# Minibinder substitutions against a RES domain-containing protein

The target was a RES domain-containing protein from Alphaproteobacteria.

Target sequence: MSTINWYGQSGRHFLCELYELAWTEFNPVSAVYILSRVSTLLPNGGSQHTALYVGETESLVDRLNSGTVNHDGLKRALKAGATHVGIYRIDDPVQRVAIETDLRHSLDPICNRQSVPTLLGDLLTKA

Starting minibinder: MRQEIFVMKKGAITQEEMLEVAKEGVEENNDDLSKDDMKNPRLSTEPDPNDPEKVVYIFRFDD

Backbone model:
């Protein structure tokens, strides 16, 4: 079992369980989750972890394992190279939303930004 | 504010070297950032709770 700490805007540490997206079936538990790209191409060995999307859910299995792919943030994170998800279990919905917000503000993940079609966004940027 | 997490073997890198590796890794992942955009770059170190031969470096900066 791997773990990773993610750090909020408040300075709090959130110890997350780290799973590979491709091989994990999740339980129906409530959590904050962080989709990430993990790279092992560092010059001295080791790994670099980049947060791509932060979300929360009452049920991980419903959000991350459902056969229907209507989760736009997940689709964008996968296109951006997401390979892993960090899980911070928390049942209380008020605390769960607050922790998700704390992490999202600190990490500013590219896949949490407001959805604009990428093709249109690219054209506007090039103008 | 942004953060990047680096997990390394103990003794594989000095703290000064790790700071440079972290800056390069952030620049590679963020086309919109330059060295001048990374304000107050700082590194903290924690033991890896699952592997006593590894350390975790937390690179943070203000933008």
């Amino acid at each position: 079992m791997s773990t990773i700490n993610w750090y909020g805007q408040s300075g709090r540490h959130f110890l997350c369980e780290l799973y590979e997206l491709a091989w994990t079936e999740f339980n129906p538990v409530s959590a904050v989750y962080i989709l990430s790209r993990v790279s092992t191409l560092l010059p001295n060995g080791g790994s670099q972890h980049t947060a791509l999307y932060v979300g929360e859910t009452e049920s991980l299995v419903d959000r991350l394992n459902s056969g229907t792919v209507n989760h736009d943030g997940l689709k964008r994170a996968l296109k951006a190279g997401a390979t892993h998800v960090g899980i911070y279990r928390i049942d209380d919905p008020v605390q769960r939303v607050a922790i998700e917000t704390d992490l999202r503000h600190s990490l500013d993940p590219i896949c949490n930004r407001q959805s604009v079609p990428t093709l249109l966004g690219d054209l506007l940027t090039k103008a | 504010m942004r953060q990047e997490i680096f997990v390394m073997k103990k003794g594989a890198i000095t703290q000064e070297e790790m700071l440079e590796v972290a800056k390069e890794g952030v620049e590679e992942n963020n086309d919109d950032l330059s060295k001048d955009d990374m304000k107050n770059p700082r590194l903290s170190t924690e033991p890896d709770p699952n592997d006593p031969e590894k350390v975790v470096y937390i690179f943070r900066f203000d933008d």

All structures and changes in binding came from prediction, and none was measured.

## Binder loops and the target's N-terminus

The first candidate carried N50D. Asn50, in a binder loop, had rested against the target's Thr3 and hydrogen-bonded to it. Predicted binding improved, and this candidate became the reference. Asp50 kept that bond, added one to the Thr3 backbone and touched the target's Ser2, while the binder's Pro49 settled against Thr3. A carboxylate accepts hydrogen bonds well, which probably helped anchor the loop.

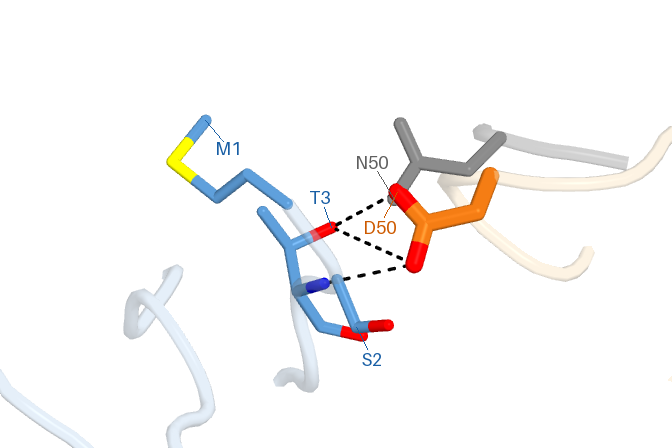
N50D beside the target's Met1, Ser2 and Thr3, with the old side chain gray, the new one orange and target residues blue. Only one of the repeated predictions is pictured each time, with dashes for its possible hydrogen bonds; the text follows the consensus of the predictions, so the two can differ.

A12V and D50E came next. The binder's Ala12, in another loop, had bonded through its backbone to the target's Asn44, and Asp50 had held Ser2 and Thr3. Computed against the reference, the outcome was flat, and neither substitution was kept. Val12 preserved the backbone bond. Glu50 still bonded to Thr3 but lost the Thr3 backbone and Ser2, and Pro49 drew away. The longer acid seemed a looser fit, although Val12 could have masked a cost.

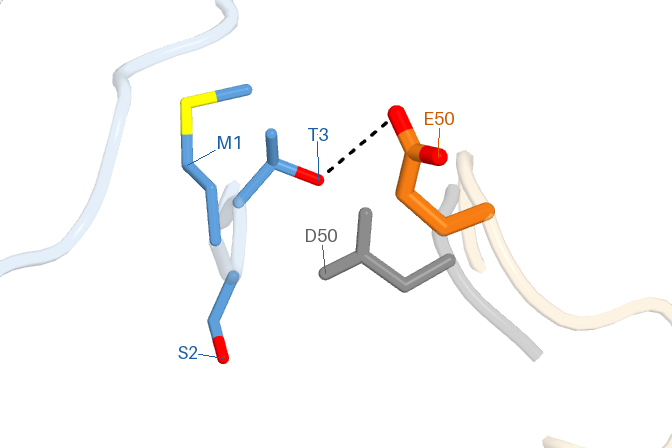
D50E beside the target's Met1, Ser2 and Thr3.

## The binder's first strand and helix

Two substitutions, E4F and F6Y, were made in the binder's first strand. Glu4 had hydrogen-bonded to the target's Gln48 and Thr50, and Phe6 had lain against its Leu42 and Gln48. The predicted result was a decline in binding. Phe4 still touched Thr50 but could not make the glutamate's bonds, while Tyr6 gained a bond to Gln48. Losing the polar partner at position 4 may have hurt, but the pair did not isolate it.

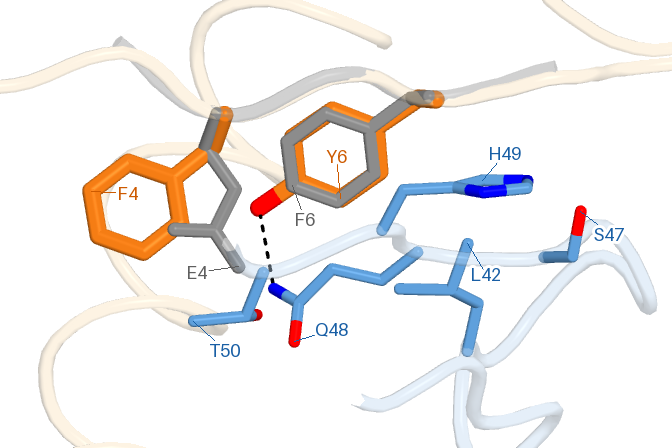
E4F and F6Y with the target's Leu42, Ser47, Gln48, His49 and Thr50.

V21F replaced a valine in the binder's helix that had leaned on the target's Pro43. This candidate's modelled interaction was weaker than the reference's. Phe21 met the target's Leu41 instead, and the binder's Phe6 and Met8 lost Leu42 and Gly45, respectively. The ring was probably too bulky to sit against this target loop without disturbing its neighbors.

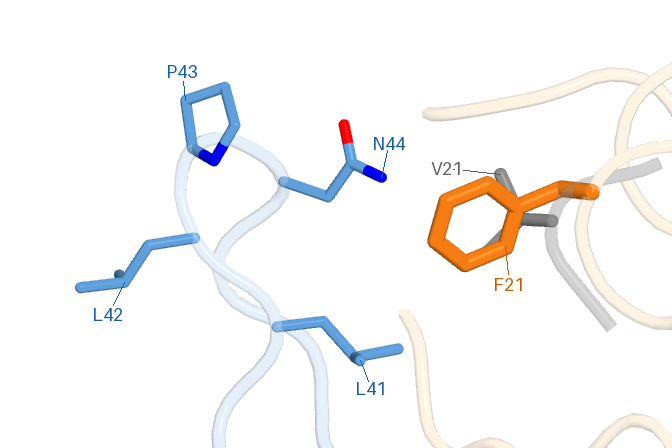
V21F beside the target's Leu41, Leu42, Pro43 and Asn44.

F6Y was then tested alone, at the strand position flanked by the target's Leu42 and Gln48. Its predicted binding trailed that of the reference. Tyr6 kept both neighbors and hydrogen-bonded to Gln48, but the binder's Val21 left Pro43, Met8 left Gly45 and Arg2 left Asp108. Accommodating the hydroxyl apparently cost more in nearby packing than its bond returned.

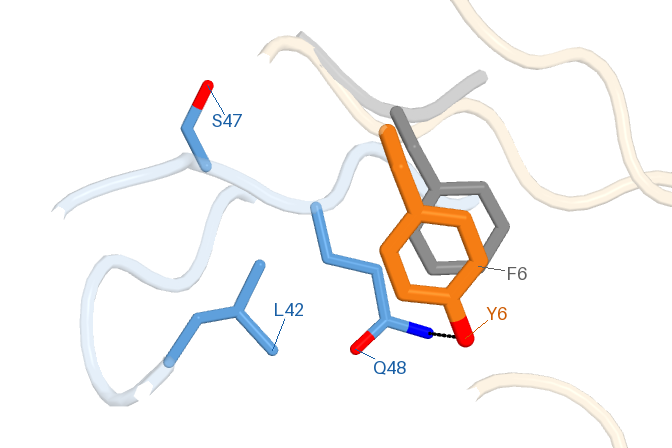
F6Y among the target's Leu42, Ser47 and Gln48.

R2Y removed an arginine at the start of the binder's strand that had lain against the target's Asp108. Binding was predicted to fall. Tyr2 only grazed the target's Ser106, and the binder's helix lost contacts with Pro43, Gln48 and Arg37. A positive side chain plausibly suited the neighboring aspartate better than a neutral ring did.

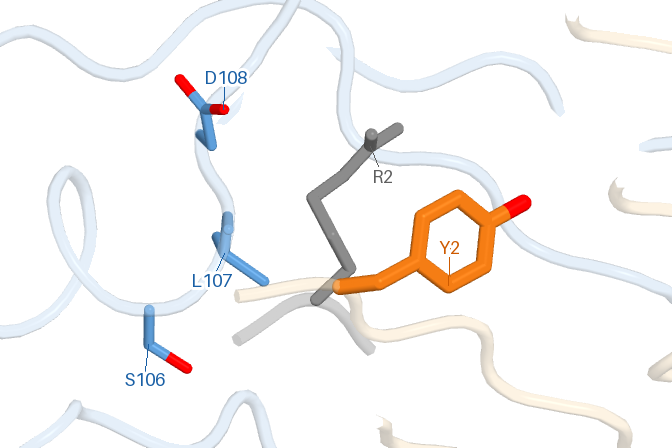
R2Y near the target's Ser106, Leu107 and Asp108.

I5R changed the middle of the strand, where the binder's Ile5 had nestled against the target's Ile4 and Trp6 and paired backbone to backbone with His49. The computed outcome was strongly negative for binding. The candidate could not be placed reliably, so its contacts were unknown. Most likely, a long, charged side chain was ill suited to this hydrophobic patch.

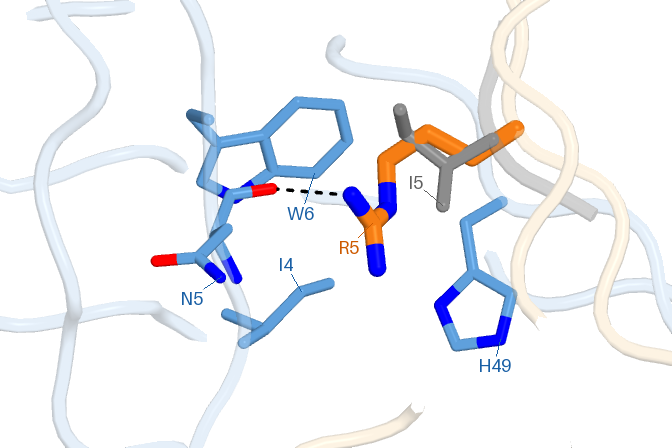
I5R with the target's Ile4, Asn5, Trp6 and His49.

The next candidate combined F6H and N29D. The binder's Phe6 had contacted the target's Leu42 and Gln48, and Asn29, in the helix, had made a backbone hydrogen bond with the target's Arg37. The result was a steep decline in predicted binding, with no dependable arrangement of the complex. Histidine offers leucine less hydrophobic surface, and aspartate added a charge near the interface, but their effects could not be separated.

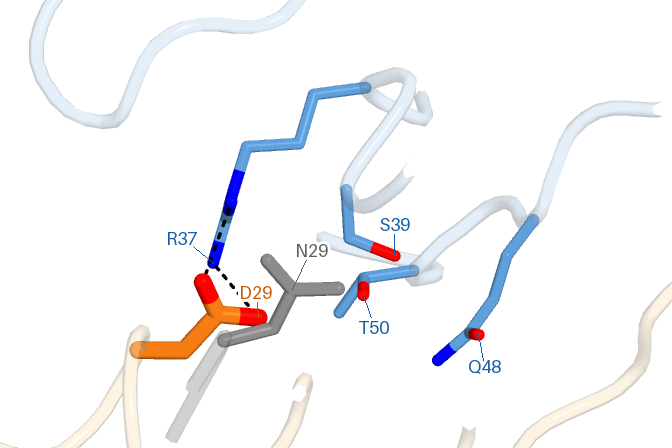
N29D near the target's Arg37, Ser39, Gln48 and Thr50.

V7A shortened the binder strand residue whose backbone had paired with the target's Ser47. Carrying it, the binder was predicted to interact far more weakly than the reference, and its position on the target was uncertain. Alanine can make the same backbone bonds, so the earlier contacts did not explain the loss.

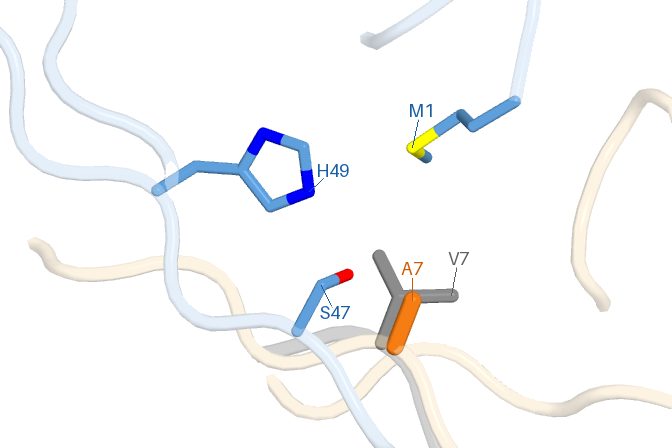
V7A with the target's Met1, Ser47 and His49.

## The binder's termini and outlying positions

M1Y was paired with V21F. The binder's Met1 had touched the target's Ser106, and Val21 had touched Pro43. Modelled binding fell far behind that of the reference. Tyr1 stayed by Ser106 and bonded to the backbone of the target's Gly8. Phe21 again moved to Leu41, and binder contacts with Leu42, Gly45 and Asn44 were lost. Since V21F alone had cost less, Tyr1 probably added to the damage, at least in this combination.

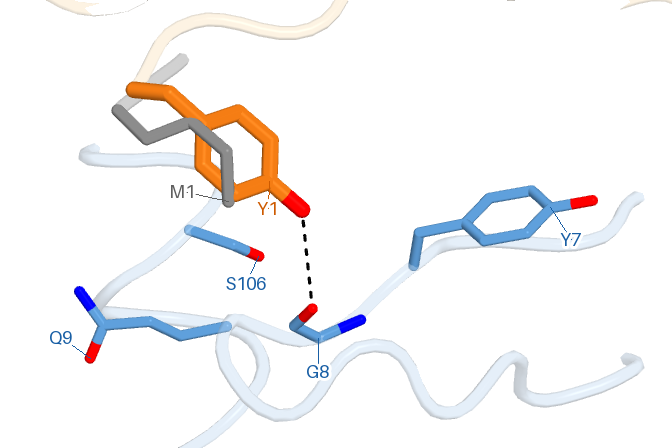
M1Y beside the target's Tyr7, Gly8, Gln9 and Ser106.

I13V trimmed a binder loop residue that had rested on the target's Asn44. Predicted binding was essentially unchanged, and the reference stood. Val13 only brushed Asn44, suggesting that this peripheral contact contributed little.

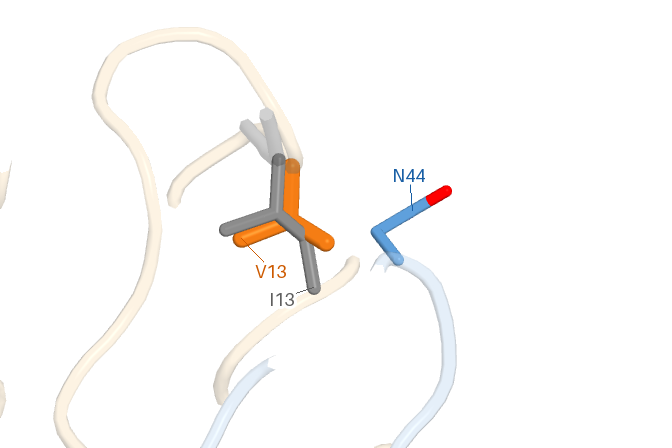
I13V next to the target's Asn44.

R2I and A12G were introduced together. The binder's Arg2 had contacted the target's Asp108, and the Ala12 backbone had bonded to Asn44. The computed effect on binding was sharply negative, and no trustworthy pose emerged. Isoleucine removed the positive charge, as tyrosine had, while glycine may have loosened the loop. Either or both could have been responsible.

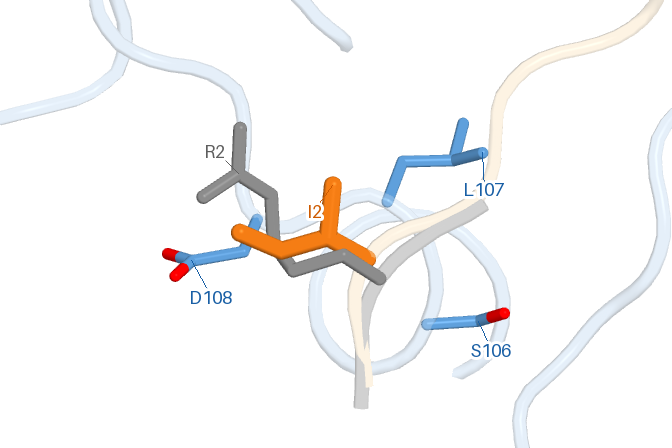
R2I, laid onto the earlier design's pose, near the target's Ser106, Leu107 and Asp108.

Another candidate carried E4S and N30R. The binder's Glu4 had bonded to the target's Gln48 and Thr50, whereas Asn30, in a loop, had no consistent partner. The prediction was a large drop in binding. Ser4 bonded to Gln48 and the His49 backbone but no longer reached Thr50, and Arg30 sat close to the target's Arg113. Both the shorter reach and repulsion between the arginines were plausible causes.

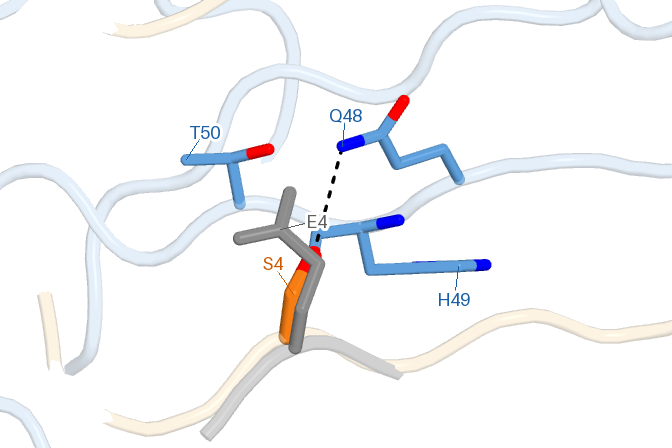
E4S against the target's Gln48, His49 and Thr50.

V7S was combined with D63H. The binder's Val7 had paired with the backbone of the target's Ser47, and the terminal Asp63 had sat near the like-charged Asp108. This candidate's modelled interaction roughly matched the reference's, and it was not adopted. Ser7 maintained the pairing, and His63 hydrogen-bonded to Asp108. Relief of repulsion might have offset a cost at position 7, or both effects might have been small. The contacts did not show why serine was tolerated here when alanine had not been.

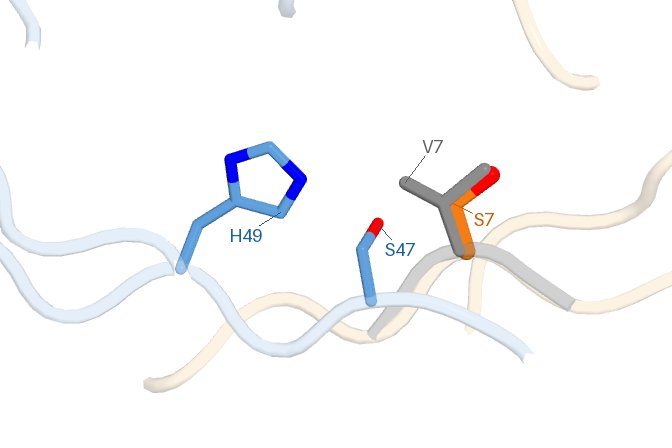
V7S alongside the target's Ser47 and His49.

M1L and I58M followed. The binder's Met1 had lain against the target's Ser106, and Ile58, in the third strand, against its Tyr7. Predicted binding fell short of the reference's. Both new residues kept those partners, while the binder's Pro49 lost Thr3 and Met8 shifted from Gly45 to Gly46. These contacts offered no clear explanation, and neither substitution was tested alone.

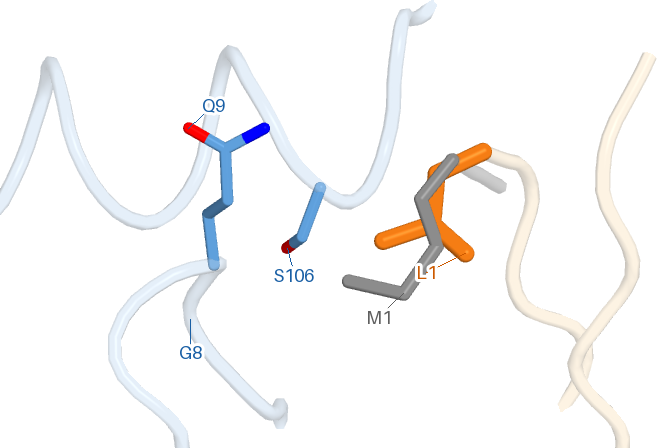
M1L near the target's Gly8, Gln9 and Ser106.

## Around the target's Tyr7, Gly46 and Gln48

E46D shortened an acidic residue in the binder's second strand that had made only glancing contact with the target's Tyr7. Binding was predicted to improve, and the candidate became the reference, now carrying N50D and E46D. Asp46 both hydrogen-bonded to Tyr7 and sat against it. With less freedom to move, the shorter side chain probably held its carboxylate more steadily at the tyrosine.

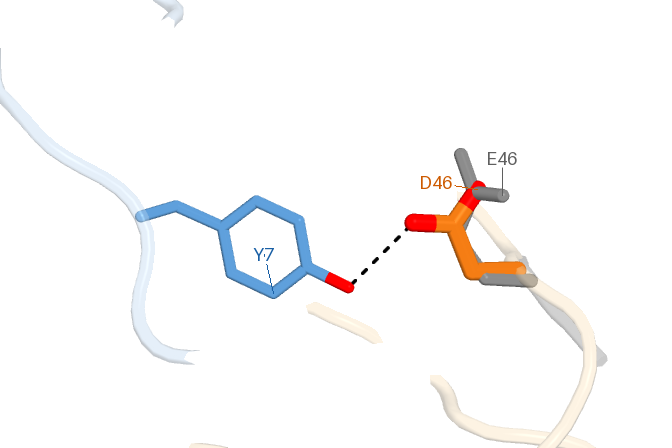
E46D beside the target's Tyr7.

M8S replaced a methionine in the binder's first strand that had stretched along the target's Asn44 and Gly46. Computed against the new reference, the outcome was negative for binding. Ser8 lost Asn44 and scarcely reached Gly46. Glycines leave a loop's backbone open to packing, and serine was presumably too short to cover it.

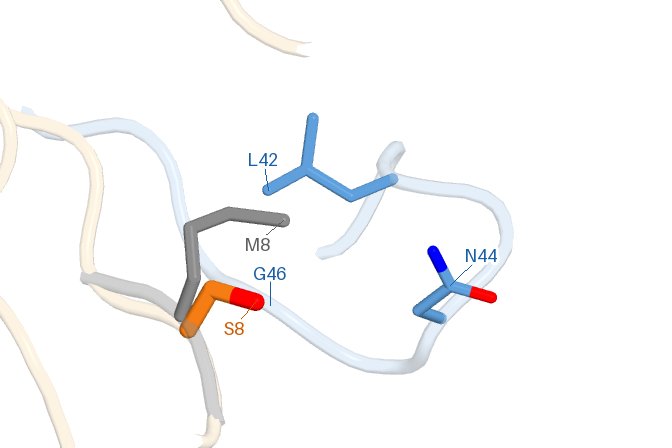
M8S with the target's Leu42, Asn44 and Gly46.

V7I enlarged the binder residue paired with the backbone of the target's Ser47. The prediction showed no real change in binding, so Val7 stayed. Ile7 retained the pairing and also touched the target's His49. The extra carbon evidently fitted but offered little.

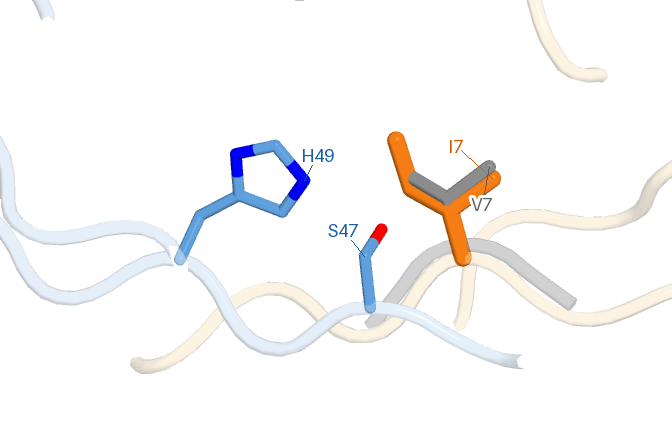
V7I alongside the target's Ser47 and His49.

G25A and N29Q both fell in the binder's helix. The Gly25 backbone had bonded to the target's Gln48, while Asn29 had bonded to Gln48 and, through its backbone, to Arg37. With both substitutions, the binder was predicted to interact more strongly than the reference, and both were kept. Gln29 retained the Gln48 bond but not the one to Arg37, and Ala25 only skimmed Gln48. Added contacts thus did not explain the gain. Alanine and glutamine favor helices more than glycine and asparagine do, so a steadier helix was a possible reason, with neither substitution singled out.

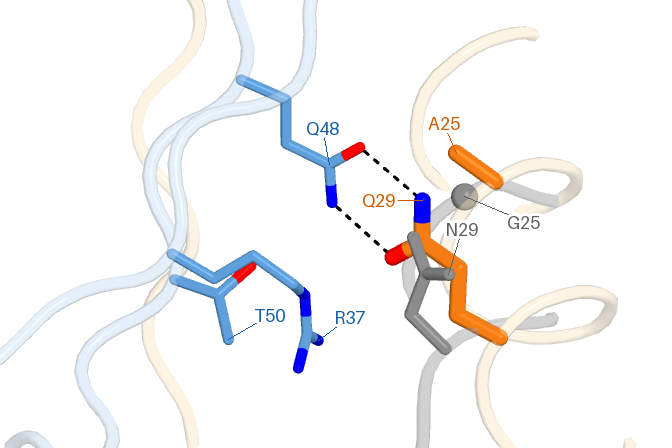
G25A and N29Q facing the target's Arg37, Gln48 and Thr50.

## What the predictions favored

The best design carried G25A, N29Q, E46D and N50D. It had a confidently modelled interface and was predicted to bind far better than the starting minibinder.

Final sequence: MRQEIFVMKKGAITQEEMLEVAKEAVEEQNDDLSKDDMKNPRLSTDPDPDDPEKVVYIFRFDD

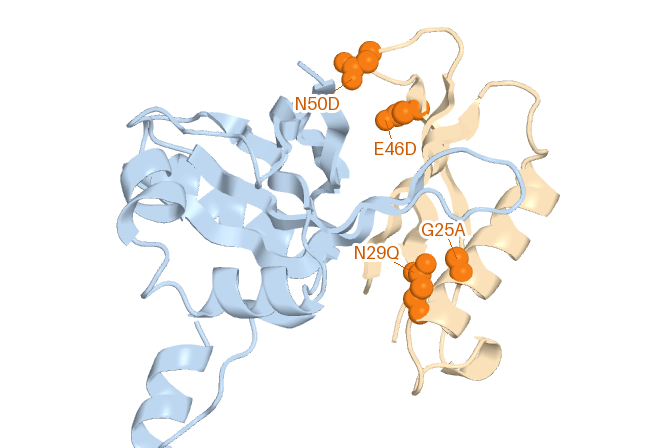
The whole final complex, with the target pale blue, the binder pale orange and side chains that differ from the start as orange spheres.

The predictions favored a binder strand whose backbone, at positions 5 and 7, paired with the target's His49 and Ser47. Along it, they preferred hydrophobic Ile5 by the target's Trp6, Phe6 against Leu42, and the long Met8 over the loop at Asn44. Valine and isoleucine both served at position 7, and the compact Val21 suited the target's Pro43.

Polar side chains surrounded this core. Short acids were favored at binder position 50, for the target's Thr3, and position 46, for its Tyr7. Glu4 bridged the target's Gln48 and Thr50, and Arg2 was preferred to the neutral residues tried. The binder's Gln3, never varied, contacted Tyr7, Ser106 and Leu107. In the helix, Ala25 and Gln29 were favored as a pair facing Gln48.

The predictions argued against arginine at binder position 5, tyrosine at 2 or 6, alanine at 7, serine at 8 and phenylalanine at 21. Less certainly, because these changes came only in pairs, they argued against replacing Glu4 or putting a positive charge near the target's Arg113. An added hydrogen bond was not enough when the packing around it was lost.